Side-chain replacements in an antibody Fv modelled against an OsmC family protein

The target was an OsmC family protein, possibly a single domain of it, with the sequence: MIKIELERVDGDYGFEAKDANGHTVRLDTSVEGGGTNFGVRPMQMLLMGLGGCSGIDIVSILKKQRQTIEGFSMKIEGEREAGKEPSIWKNVTIVFELTGNIDPDKAKRACELSMDKYCSVAETLRRAGGELKWEVRVNQLTIDNKQ

The starting Fv, with its heavy chain (HC) and light chain (LC) each numbered sequentially, was: VH: QVQLQQSDAELVKPGASVKISCKASGYTFTNFKMHWAKQKPEQGLEWIGYIYPYNGNTKYNEKFKGKATLTADKSSSTAYMQLNSLTSEDSAVYFCKRAGTNHWGQGTTLTVSS VL: DIQMTQSPASLSVSVGETVTITCRASENIGTNLAWYQQKQGKSPQLLVYAAKRLADGVPSRFSGSGSGTQYSLKINSLQSEDFGSYYCQHVSDESYTFGGGTRLEIK

The predicted pose of the binder on its target:
Amino acid sequence: MIKIELERVDGDYGFEAKDANGHTVRLDTSVEGGGTNFGVRPMQMLLMGLGGCSGIDIVSILKKQRQTIEGFSMKIEGEREAGKEPSIWKNVTIVFELTGNIDPDKAKRACELSMDKYCSVAETLRRAGGELKWEVRVNQLTIDNKQ
Amino acid sequence: QVQLQQSDAELVKPGASVKISCKASGYTFTNFKMHWAKQKPEQGLEWIGYIYPYNGNTKYNEKFKGKATLTADKSSSTAYMQLNSLTSEDSAVYFCKRAGTNHWGQGTTLTVSS
Amino acid sequence: DIQMTQSPASLSVSVGETVTITCRASENIGTNLAWYQQKQGKSPQLLVYAAKRLADGVPSRFSGSGSGTQYSLKINSLQSEDFGSYYCQHVSDESYTFGGGTRLEIK
């Protein structure tokens, strides 16, 4: 059983969330919605979770394949569905940027394995009705995706 | 436009120490390891080590442990390599290189002469 | 740690010839190998990474091959700008060892 505790600690909508090990995340709403820029928007945390989940998978897979990652970053863009309340993440795109002496085919396979099979956040967003797309770049070169 | 600008050539006496700098610009300094390499005249390249400016972690070629000390200053986006107890074997061109891509400093020539 | 043995140490060739430079690792390094070109007075430039992948902007006359412990850089139809020195490197978080280099000179 995983337990997460939240406390309202800042303004009207600022929350601090804590896991069982004491790691914290700050949450808030938009300034337009009455927030104080105290923390991350709740829906954006789902995208941060997507990046963290898939990133950890990719590092683990590449490490097992004896690849050395010199740098790894991700850029995630999301669009909410239009005209619905509540609205979900409808379209989400991740660009995985890997730097190092990494075999591009292994990099692509690691991303495929995570995004299609192992990443629970990706699966959660897809089951909710979201469409997820990704690409991978190795040393700033885009690697062709399979159809 | 990633640039790595190294300090000027050095002429030093045996037994001295020298500190070579590598100033980075055009990217986020803390996001990439900085490697150092040695090249003696008419000879090959030797990897010295790296520093990761994000957290200060280093890794050294065993041959250079005790000879080289790598540091980084986040506020100036500058990596440093100090070479101790210099001998004629340390006379070389020294390069810094950002990890993962084709970004090298211009080289710093060190001459150790009596 | 890992030793990288590169051969030949030097080579005199004419424009238009095909050149092969080899690099042997003291143990299996998989695809953890890069090739560099260095022109006189300049910094090294990456040619090949992951043993066989050309770096951006590198002409297709260059090719890398090999796996395990044996690796080659091939230059087809050598051009005048290809003269200089060539180095292999083991590229791994455990080791970043260079080969001894190959000087490629005009015959």
């Amino acid at each position: 059983m995983i337990k997460i505790e939240l406390e309202r600690v800042d303004g009207d909508y600022g929350f601090e969330a804590k896991d069982a090990n004491g790691h914290t995340v700050r949450l808030d709403t938009s300034v337009e919605g009455g927030g104080t820029n105290f923390g991350v928007r709740p829906m954006q945390m789902l995208l941060m979770g997507l990046g963290g989940c898939s990133g950890i998978d990719i590092v683990s897979i590449l490490k097992k394949q004896r690849q050395t990652i010199e740098g790894f970053s991700m850029k995630i863009e999301g669009e909410r569905e239009a005209g619905k309340e509540p609205s979900i993440w409808k379209n989400v795109t991740i660009v995985f940027e890997l730097t190092g002496n990494i075999d591009p085919d292994k990099a692509k396979r690691a991303c495929e394995l995570s995004m299609d099979k192992y990443c629970s956040v990706a699966e959660t967003l897809r089951r909710a009705g979201g469409e997820l797309k990704w690409e991978v770049r190795v040393n700033q070169l885009t690697i062709d995706n399979k159809q | 436009q990633v640039q790595l600008q190294q300090s000027d050539a050095e002429l030093v006496k045996p037994g001295a120490s020298v500190k070579i700098s590598c100033k980075a610009s055009g990217y986020t300094f803390t996001n990439f390891k900085m490697h150092w390499a040695k090249q003696k005249p008419e000879q090959g390249l030797e990897w010295i080590g790296y520093i990761y400016p994000y957290n200060g972690n280093t890794k050294y070629n065993e041959k250079f442990k005790g000879k080289a000390t790598l540091t980084a200053d986040k506020s100036s986006s500058t990596a440093y390599m100090q070479l101790n107890s210099l001998t004629s074997e340390d006379s070389a061109v020294y390069f810094c290189k950002r990890a993962g891509t084709n970004h090298w400093g211009q080289g710093t020539t060190l001459t150790v002469s009596s | 740690d890992i030793q990288m043995t590169q051969s030949p140490a030097s080579l005199s060739v004419s424009v238009g010839e095909t050149v092969t430079i080899t690099c042997r690792a003291s143990e299996n390094i998989g695809t953890n190998l890069a090739w560099y070109q260095q022109k006189q007075g300049k910094s090294p430039q990456l040619l090949v990474y992951a043993a066989k992948r050309l770096a951006d902007g590198v002409p297709s006359r260059f090719s890398g091959s090999g796996s395990g412990t044996q690796y080659s850089l091939k230059i087809n139809s050598l051009q005048s700008e290809d003269f200089g020195s060539y180095y292999c490197q083991h590229v791994s978080d455990e080791s970043y060892t260079f080969g001894g280099g190959t000087r490629l000179e005009i015959k």

All structures and binding outcomes here are computed predictions, with no affinity measurements behind them.

Round 1 combined HC F32P in CDR-H1 with HC T101K in CDR-H3, and predicted binding was weaker than for the starting design. HC F32 had packed against T99 on a target strand, whereas proline only grazed target E70 and G71. The lysine reached target N139, packing against it and hydrogen bonding to its backbone, and new hydrogen bonds linked HC K33 to target E70 and LC V91 to target T68. Losing the aromatic packing may have outweighed these gains, although the replacements were not tested separately. The starting design remained the current lead.

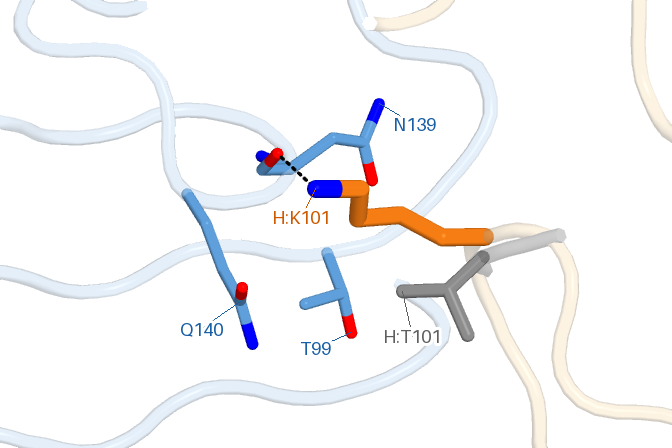
HC T101K near target T99, N139 and Q140, with the old side chain in gray, the new one in orange and target residues in blue. Here and below, any dashes link polar atoms that lie close in one sampled model; the discussion ignores those that don't recur across predictions.

In round 2, LC G30R in CDR-L1 was strongly disfavored by the calculation. The glycine had lain at the edge of contact with target R66, and the variant could not be placed reliably on the target. Arginine would bring bulk and a positive charge next to another arginine, and might also strain a loop that relied on glycine's flexibility.

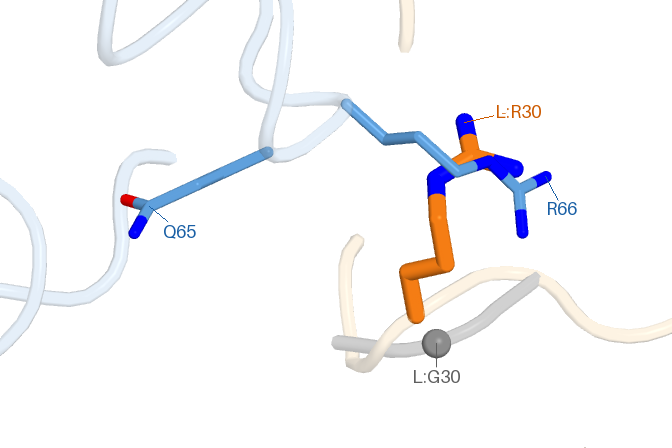
LC G30R, overlaid on the earlier design's pose, with target Q65 and R66.

Round 3 paired HC K33P with HC T101S, and the modelled interface deteriorated. The original residues had only brushed target E70 and T99, respectively, and no dependable binding geometry emerged for the variant. Proline lacks an amide hydrogen and restricts the backbone, which could be costly beside a target strand, but a contribution from the serine could not be excluded.

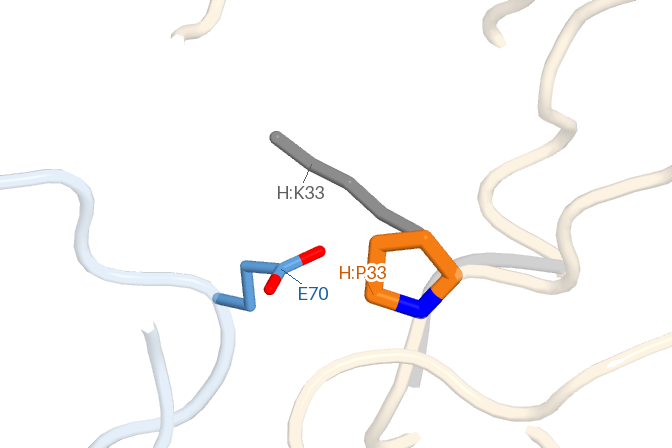
HC K33P beside target E70.

Round 4 introduced HC K33W and LC A55V, a combination predicted to be advantageous. Where the lysine had scarcely met target E70, tryptophan packed against both T68 and E70, and its backbone hydrogen bonded to that of E70. A broad ring plausibly covered this junction of loop and strand better than a flexible, charged chain. LC position 55, in CDR-L2, made no persistent target contact before or after, though an indirect effect remained possible. Both replacements were carried into the current lead.

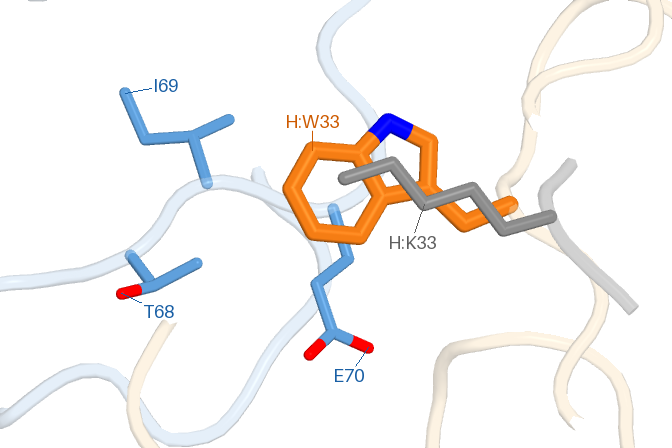
HC K33W with target T68, I69 and E70.

The framework replacement LC Y49D, in round 5, made predicted binding much weaker. The tyrosine had packed against target P104 and V138, and the aspartate variant had no well-defined pose. A short, charged side chain would be a poor substitute for a ring against these nonpolar residues.

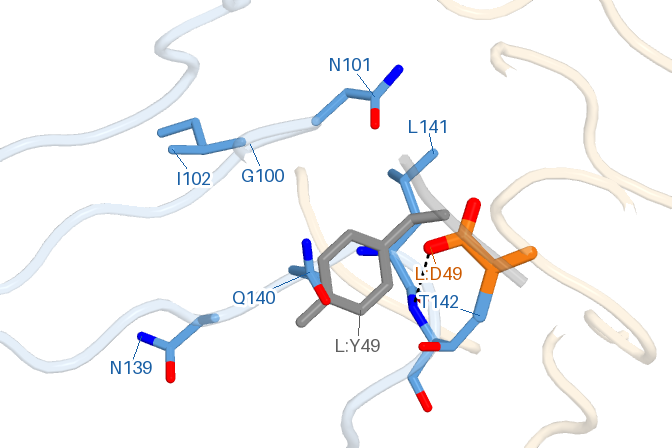
LC Y49D with target G100, N101, I102 and N139 through T142.

Round 6 tested HC H35Y in CDR-H1 with LC E94Q in CDR-L3, and the pair was computed to be highly unfavorable. The histidine had hydrogen bonded to target E70, while the glutamate had been only marginally in contact with target R66. The variant's position on the target was uncertain. The longer tyrosine may not have fitted the histidine's bonding geometry, and glutamine may have removed a useful attraction to R66; the two effects could not be separated.

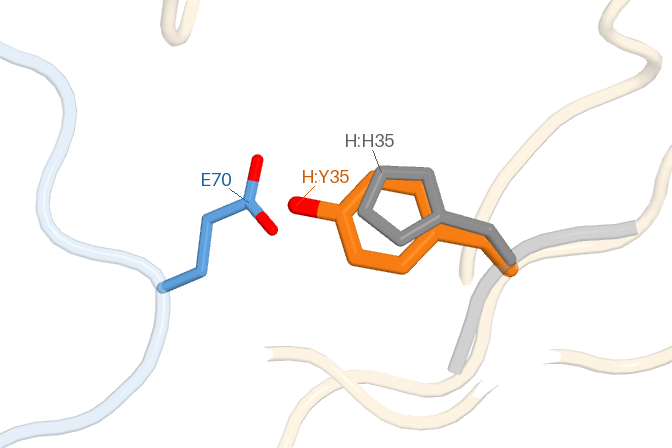
HC H35Y, superimposed on the earlier design's pose, with target E70.

With LC N32S and LC Y49N in round 7, the modelled interface deteriorated sharply. LC N32, in CDR-L1, had hydrogen bonded to the backbone of target R66, which a shorter serine might not reach. Asparagine at LC position 49 again removed the ring that met target P104 and V138, this time without adding charge. No reliable pose was obtained. The result was consistent with a need for that ring, although the serine could also have been responsible.

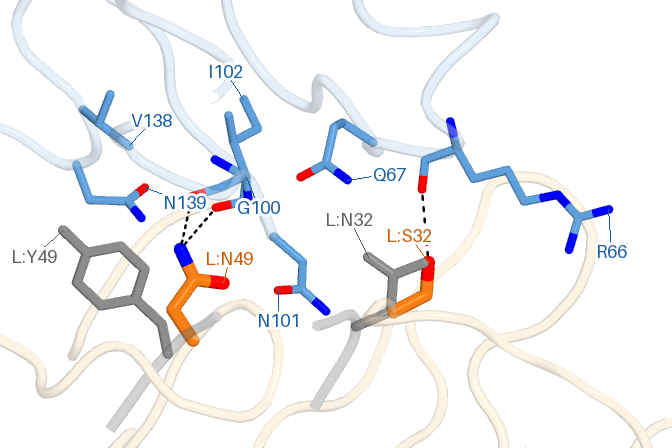
LC Y49N and LC N32S with target R66, Q67, G100, N101, I102, V138 and N139.

Round 8 made the single CDR-L2 replacement LC R53Y, and predicted binding was stronger. The arginine had formed salt bridges with target D103 and D105 and packed against P104, where a loop enters a helix. Tyrosine hydrogen bonded to both aspartates and kept the contact with P104. Positive charge was therefore not required at this acidic patch. A more rigid ring may have suited the proline while its hydroxyl still engaged the carboxylates. The replacement joined the current lead.

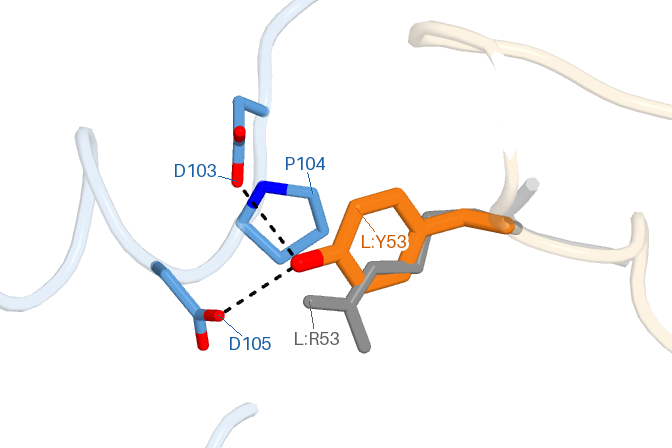
LC R53Y with target D103, P104 and D105.

In round 9, LC V91H in CDR-L3 was predicted to be damaging. Histidine retained the valine's packing against target N101 and added a hydrogen bond to it, but the surrounding network changed. LC N32 gained a hydrogen bond to target Q67, and LC S92 and D93 gained a hydrogen bond and a salt bridge, respectively, to target R66. Meanwhile, hydrogen bonds were lost from LC T31 to target N101, LC Y53 to target D103 and LC D93 to target T68. The larger side chain appeared to displace established interactions that the new ones did not repay.

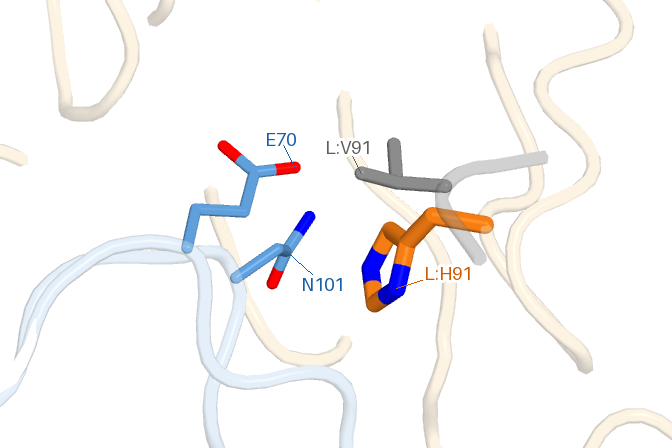
LC V91H with target E70 and N101.

The calculation strongly disfavored the round 10 pair, HC F32W and LC Y53D. The phenylalanine had rested on target T99 and the tyrosine had engaged target D103, P104 and D105; the variant could not be positioned with confidence. Aspartate would remove the ring and face two like charges, making repulsion a plausible cause, although tryptophan might also have been too large beside T99.

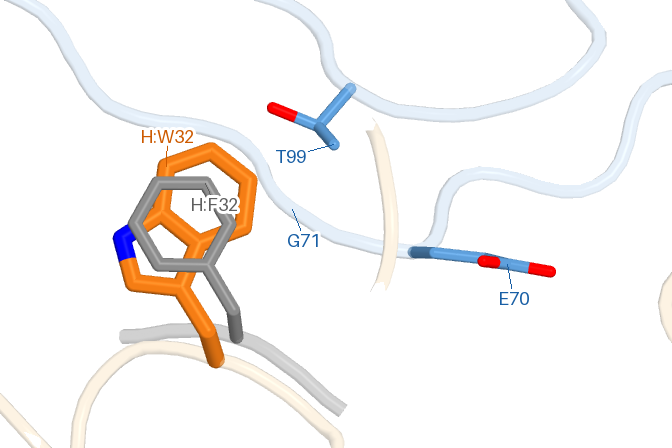
HC F32W, laid over the earlier design's pose, with target E70, G71 and T99.

LC L33V in CDR-L1, tested in round 11, left predicted binding essentially unchanged. Both leucine and valine made only glancing contact with target N101, so shortening this nonpolar side chain apparently mattered little to the interface. The current lead kept its leucine.

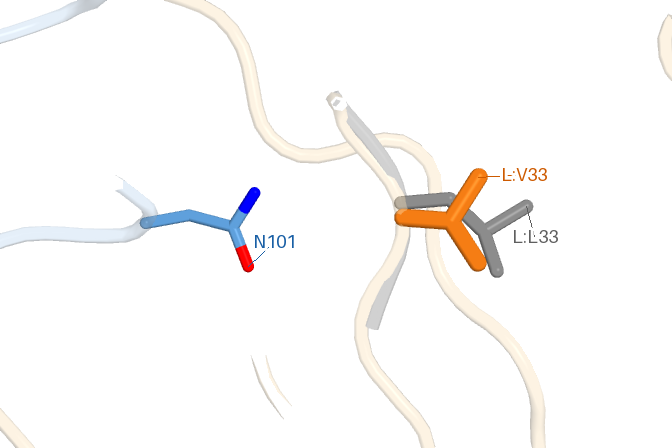
LC L33V near target N101.

Round 12 introduced HC W33L, which was predicted to be tolerated, with no clear gain or loss. Leucine packed against target E70 but lacked the tryptophan's contact with T68. This suggested that nonpolar packing on E70 mattered more than an aromatic ring or the extra reach. Tryptophan was retained.

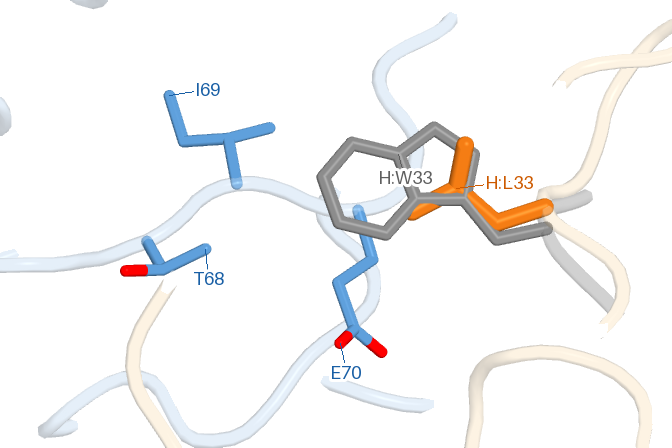
HC W33L with target T68, I69 and E70.

Predicted binding was far weaker in round 13, which combined LC T31D in CDR-L1 with LC V91I. The backbone-mediated hydrogen bond between LC T31 and target N101 was lost, leaving the aspartate barely in contact. Isoleucine still packed against N101, but the Fv shifted on the target and HC W33 no longer packed against target T68. Added charge, added bulk or both may have disturbed the close fit around N101.

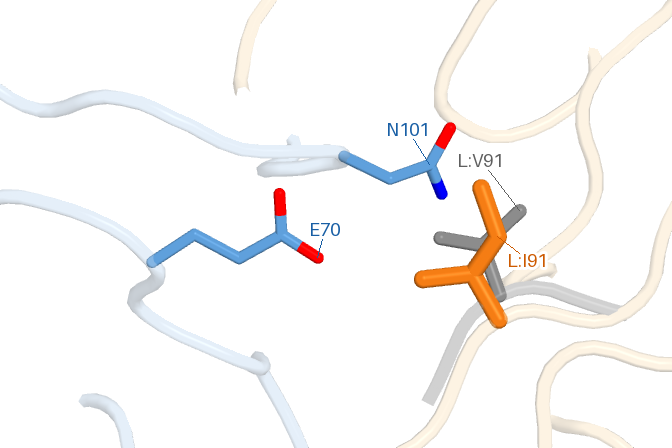
LC V91I with target E70 and N101.

Round 14 combined HC W33F with HC G100Y in CDR-H3, and the modelled interface deteriorated markedly. Phenylalanine packed against target E70 and formed a backbone hydrogen bond with it, but did not pack against T68. The glycine had only skirted target E70, T99 and N139; tyrosine packed against target G100 and N101 and hydrogen bonded to N101, while HC T101 lost its packing on target N139. These contacts did not readily explain so large a decline. Since leucine had been tolerated at HC position 33, crowding by the tyrosine was one possibility.

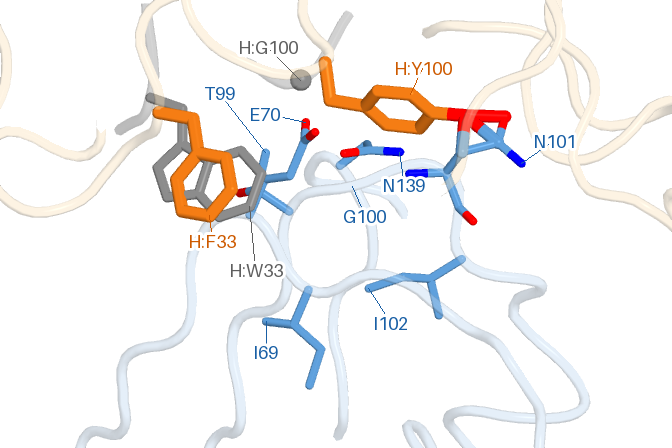
HC G100Y and HC W33F with target I69, E70, T99, G100, N101, I102 and N139.

In round 15, HC G100E together with LC L33Y was computed to be unfavorable. The glutamate packed against target G100 and made a backbone-mediated hydrogen bond to target E70, but also brought a negative charge close to E70. HC W33 showed a backbone hydrogen bond to E70, and HC T101 again lost its packing on target N139. The tyrosine, like the leucine before it, hardly contacted target N101. Charge repulsion was a likely factor, though the bulkier LC residue might have disturbed the antibody's own packing.

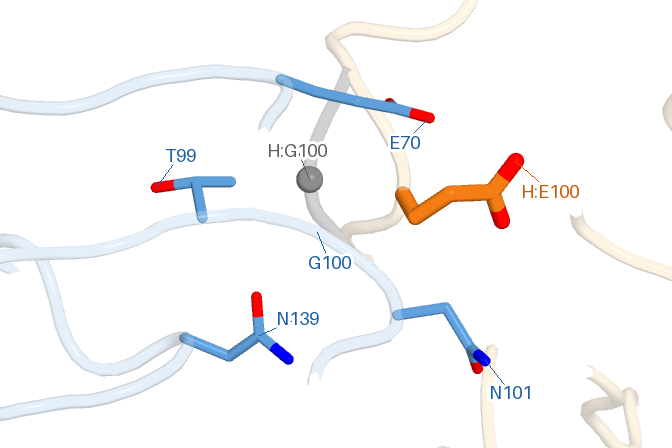
HC G100E with target E70, T99, G100, N101 and N139.

Round 16 paired HC Y52N in CDR-H2 with HC G100L, and the modelled interface improved. Leucine packed against target G100 and N101 and made a backbone-mediated hydrogen bond to target E70. HC W33 bonded to the E70 backbone, and new packing joined LC Y49 to target N139 and LC Y96 to target E70. HC T101 lost its packing on N139 here too, so that loss alone could not explain the preceding two rounds. Leucine probably filled the space without glutamate's charge or tyrosine's bulk. HC position 52 had no stable target contact in either form, but its contribution was not isolated. Both replacements entered the current lead.

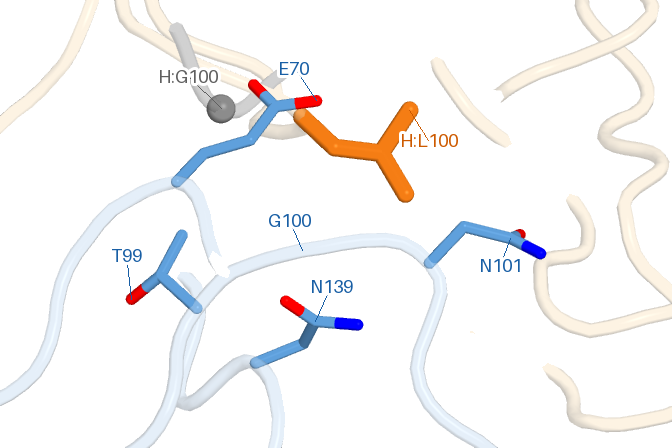
HC G100L with target E70, T99, G100, N101 and N139.

This design was the best overall, carrying HC K33W, Y52N and G100L and LC R53Y and A55V. Its predicted binding was much stronger than that of the starting Fv, and its interface was modelled with moderate confidence. Its sequence was: VH: QVQLQQSDAELVKPGASVKISCKASGYTFTNFWMHWAKQKPEQGLEWIGYINPYNGNTKYNEKFKGKATLTADKSSSTAYMQLNSLTSEDSAVYFCKRALTNHWGQGTTLTVSS VL: DIQMTQSPASLSVSVGETVTITCRASENIGTNLAWYQQKQGKSPQLLVYAAKYLVDGVPSRFSGSGSGTQYSLKINSLQSEDFGSYYCQHVSDESYTFGGGTRLEIK

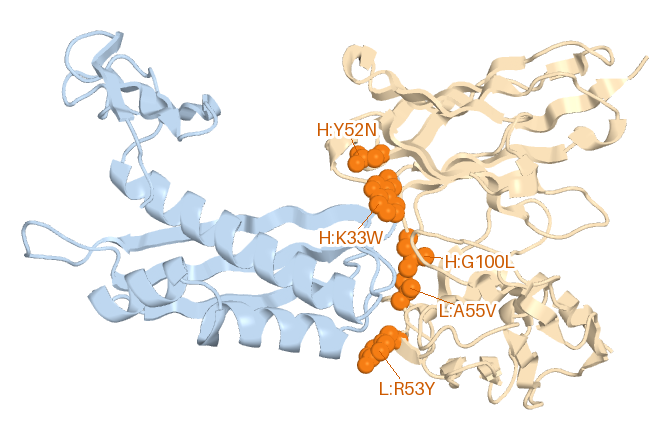
The whole final complex, with the target in pale blue, the Fv in pale orange and side chains that differ from the start as orange spheres.

The predictions favored a binder that surrounded target E70 with hydrogen bonding from HC H35 and LC Y96 and packing from HC A99 and a sizeable nonpolar residue, tryptophan or leucine, at HC position 33. Around target T99 to N101, they favored retaining HC F32, LC T31 and LC A50, with a medium-sized nonpolar side chain at HC position 100 and a compact valine at LC position 91. Tyrosine was preferred at LC position 49, against target P104 and V138, and at LC position 53, where it combined packing with hydrogen bonds to target D103 and D105. LC N32 and D93 held the target loop at R66 and T68.

The calculations argued against arginine at LC position 30, small polar residues at LC position 49 and larger residues at LC position 91. Less certainly, because the evidence came from paired replacements, they disfavored proline at HC positions 32 and 33, tyrosine at HC positions 35 and 100, and new acidic side chains facing target E70, N101, D103 or D105. Added hydrogen bonds did not by themselves make predicted binding stronger; the favored designs gained or kept uncharged packing while preserving most of the existing polar network.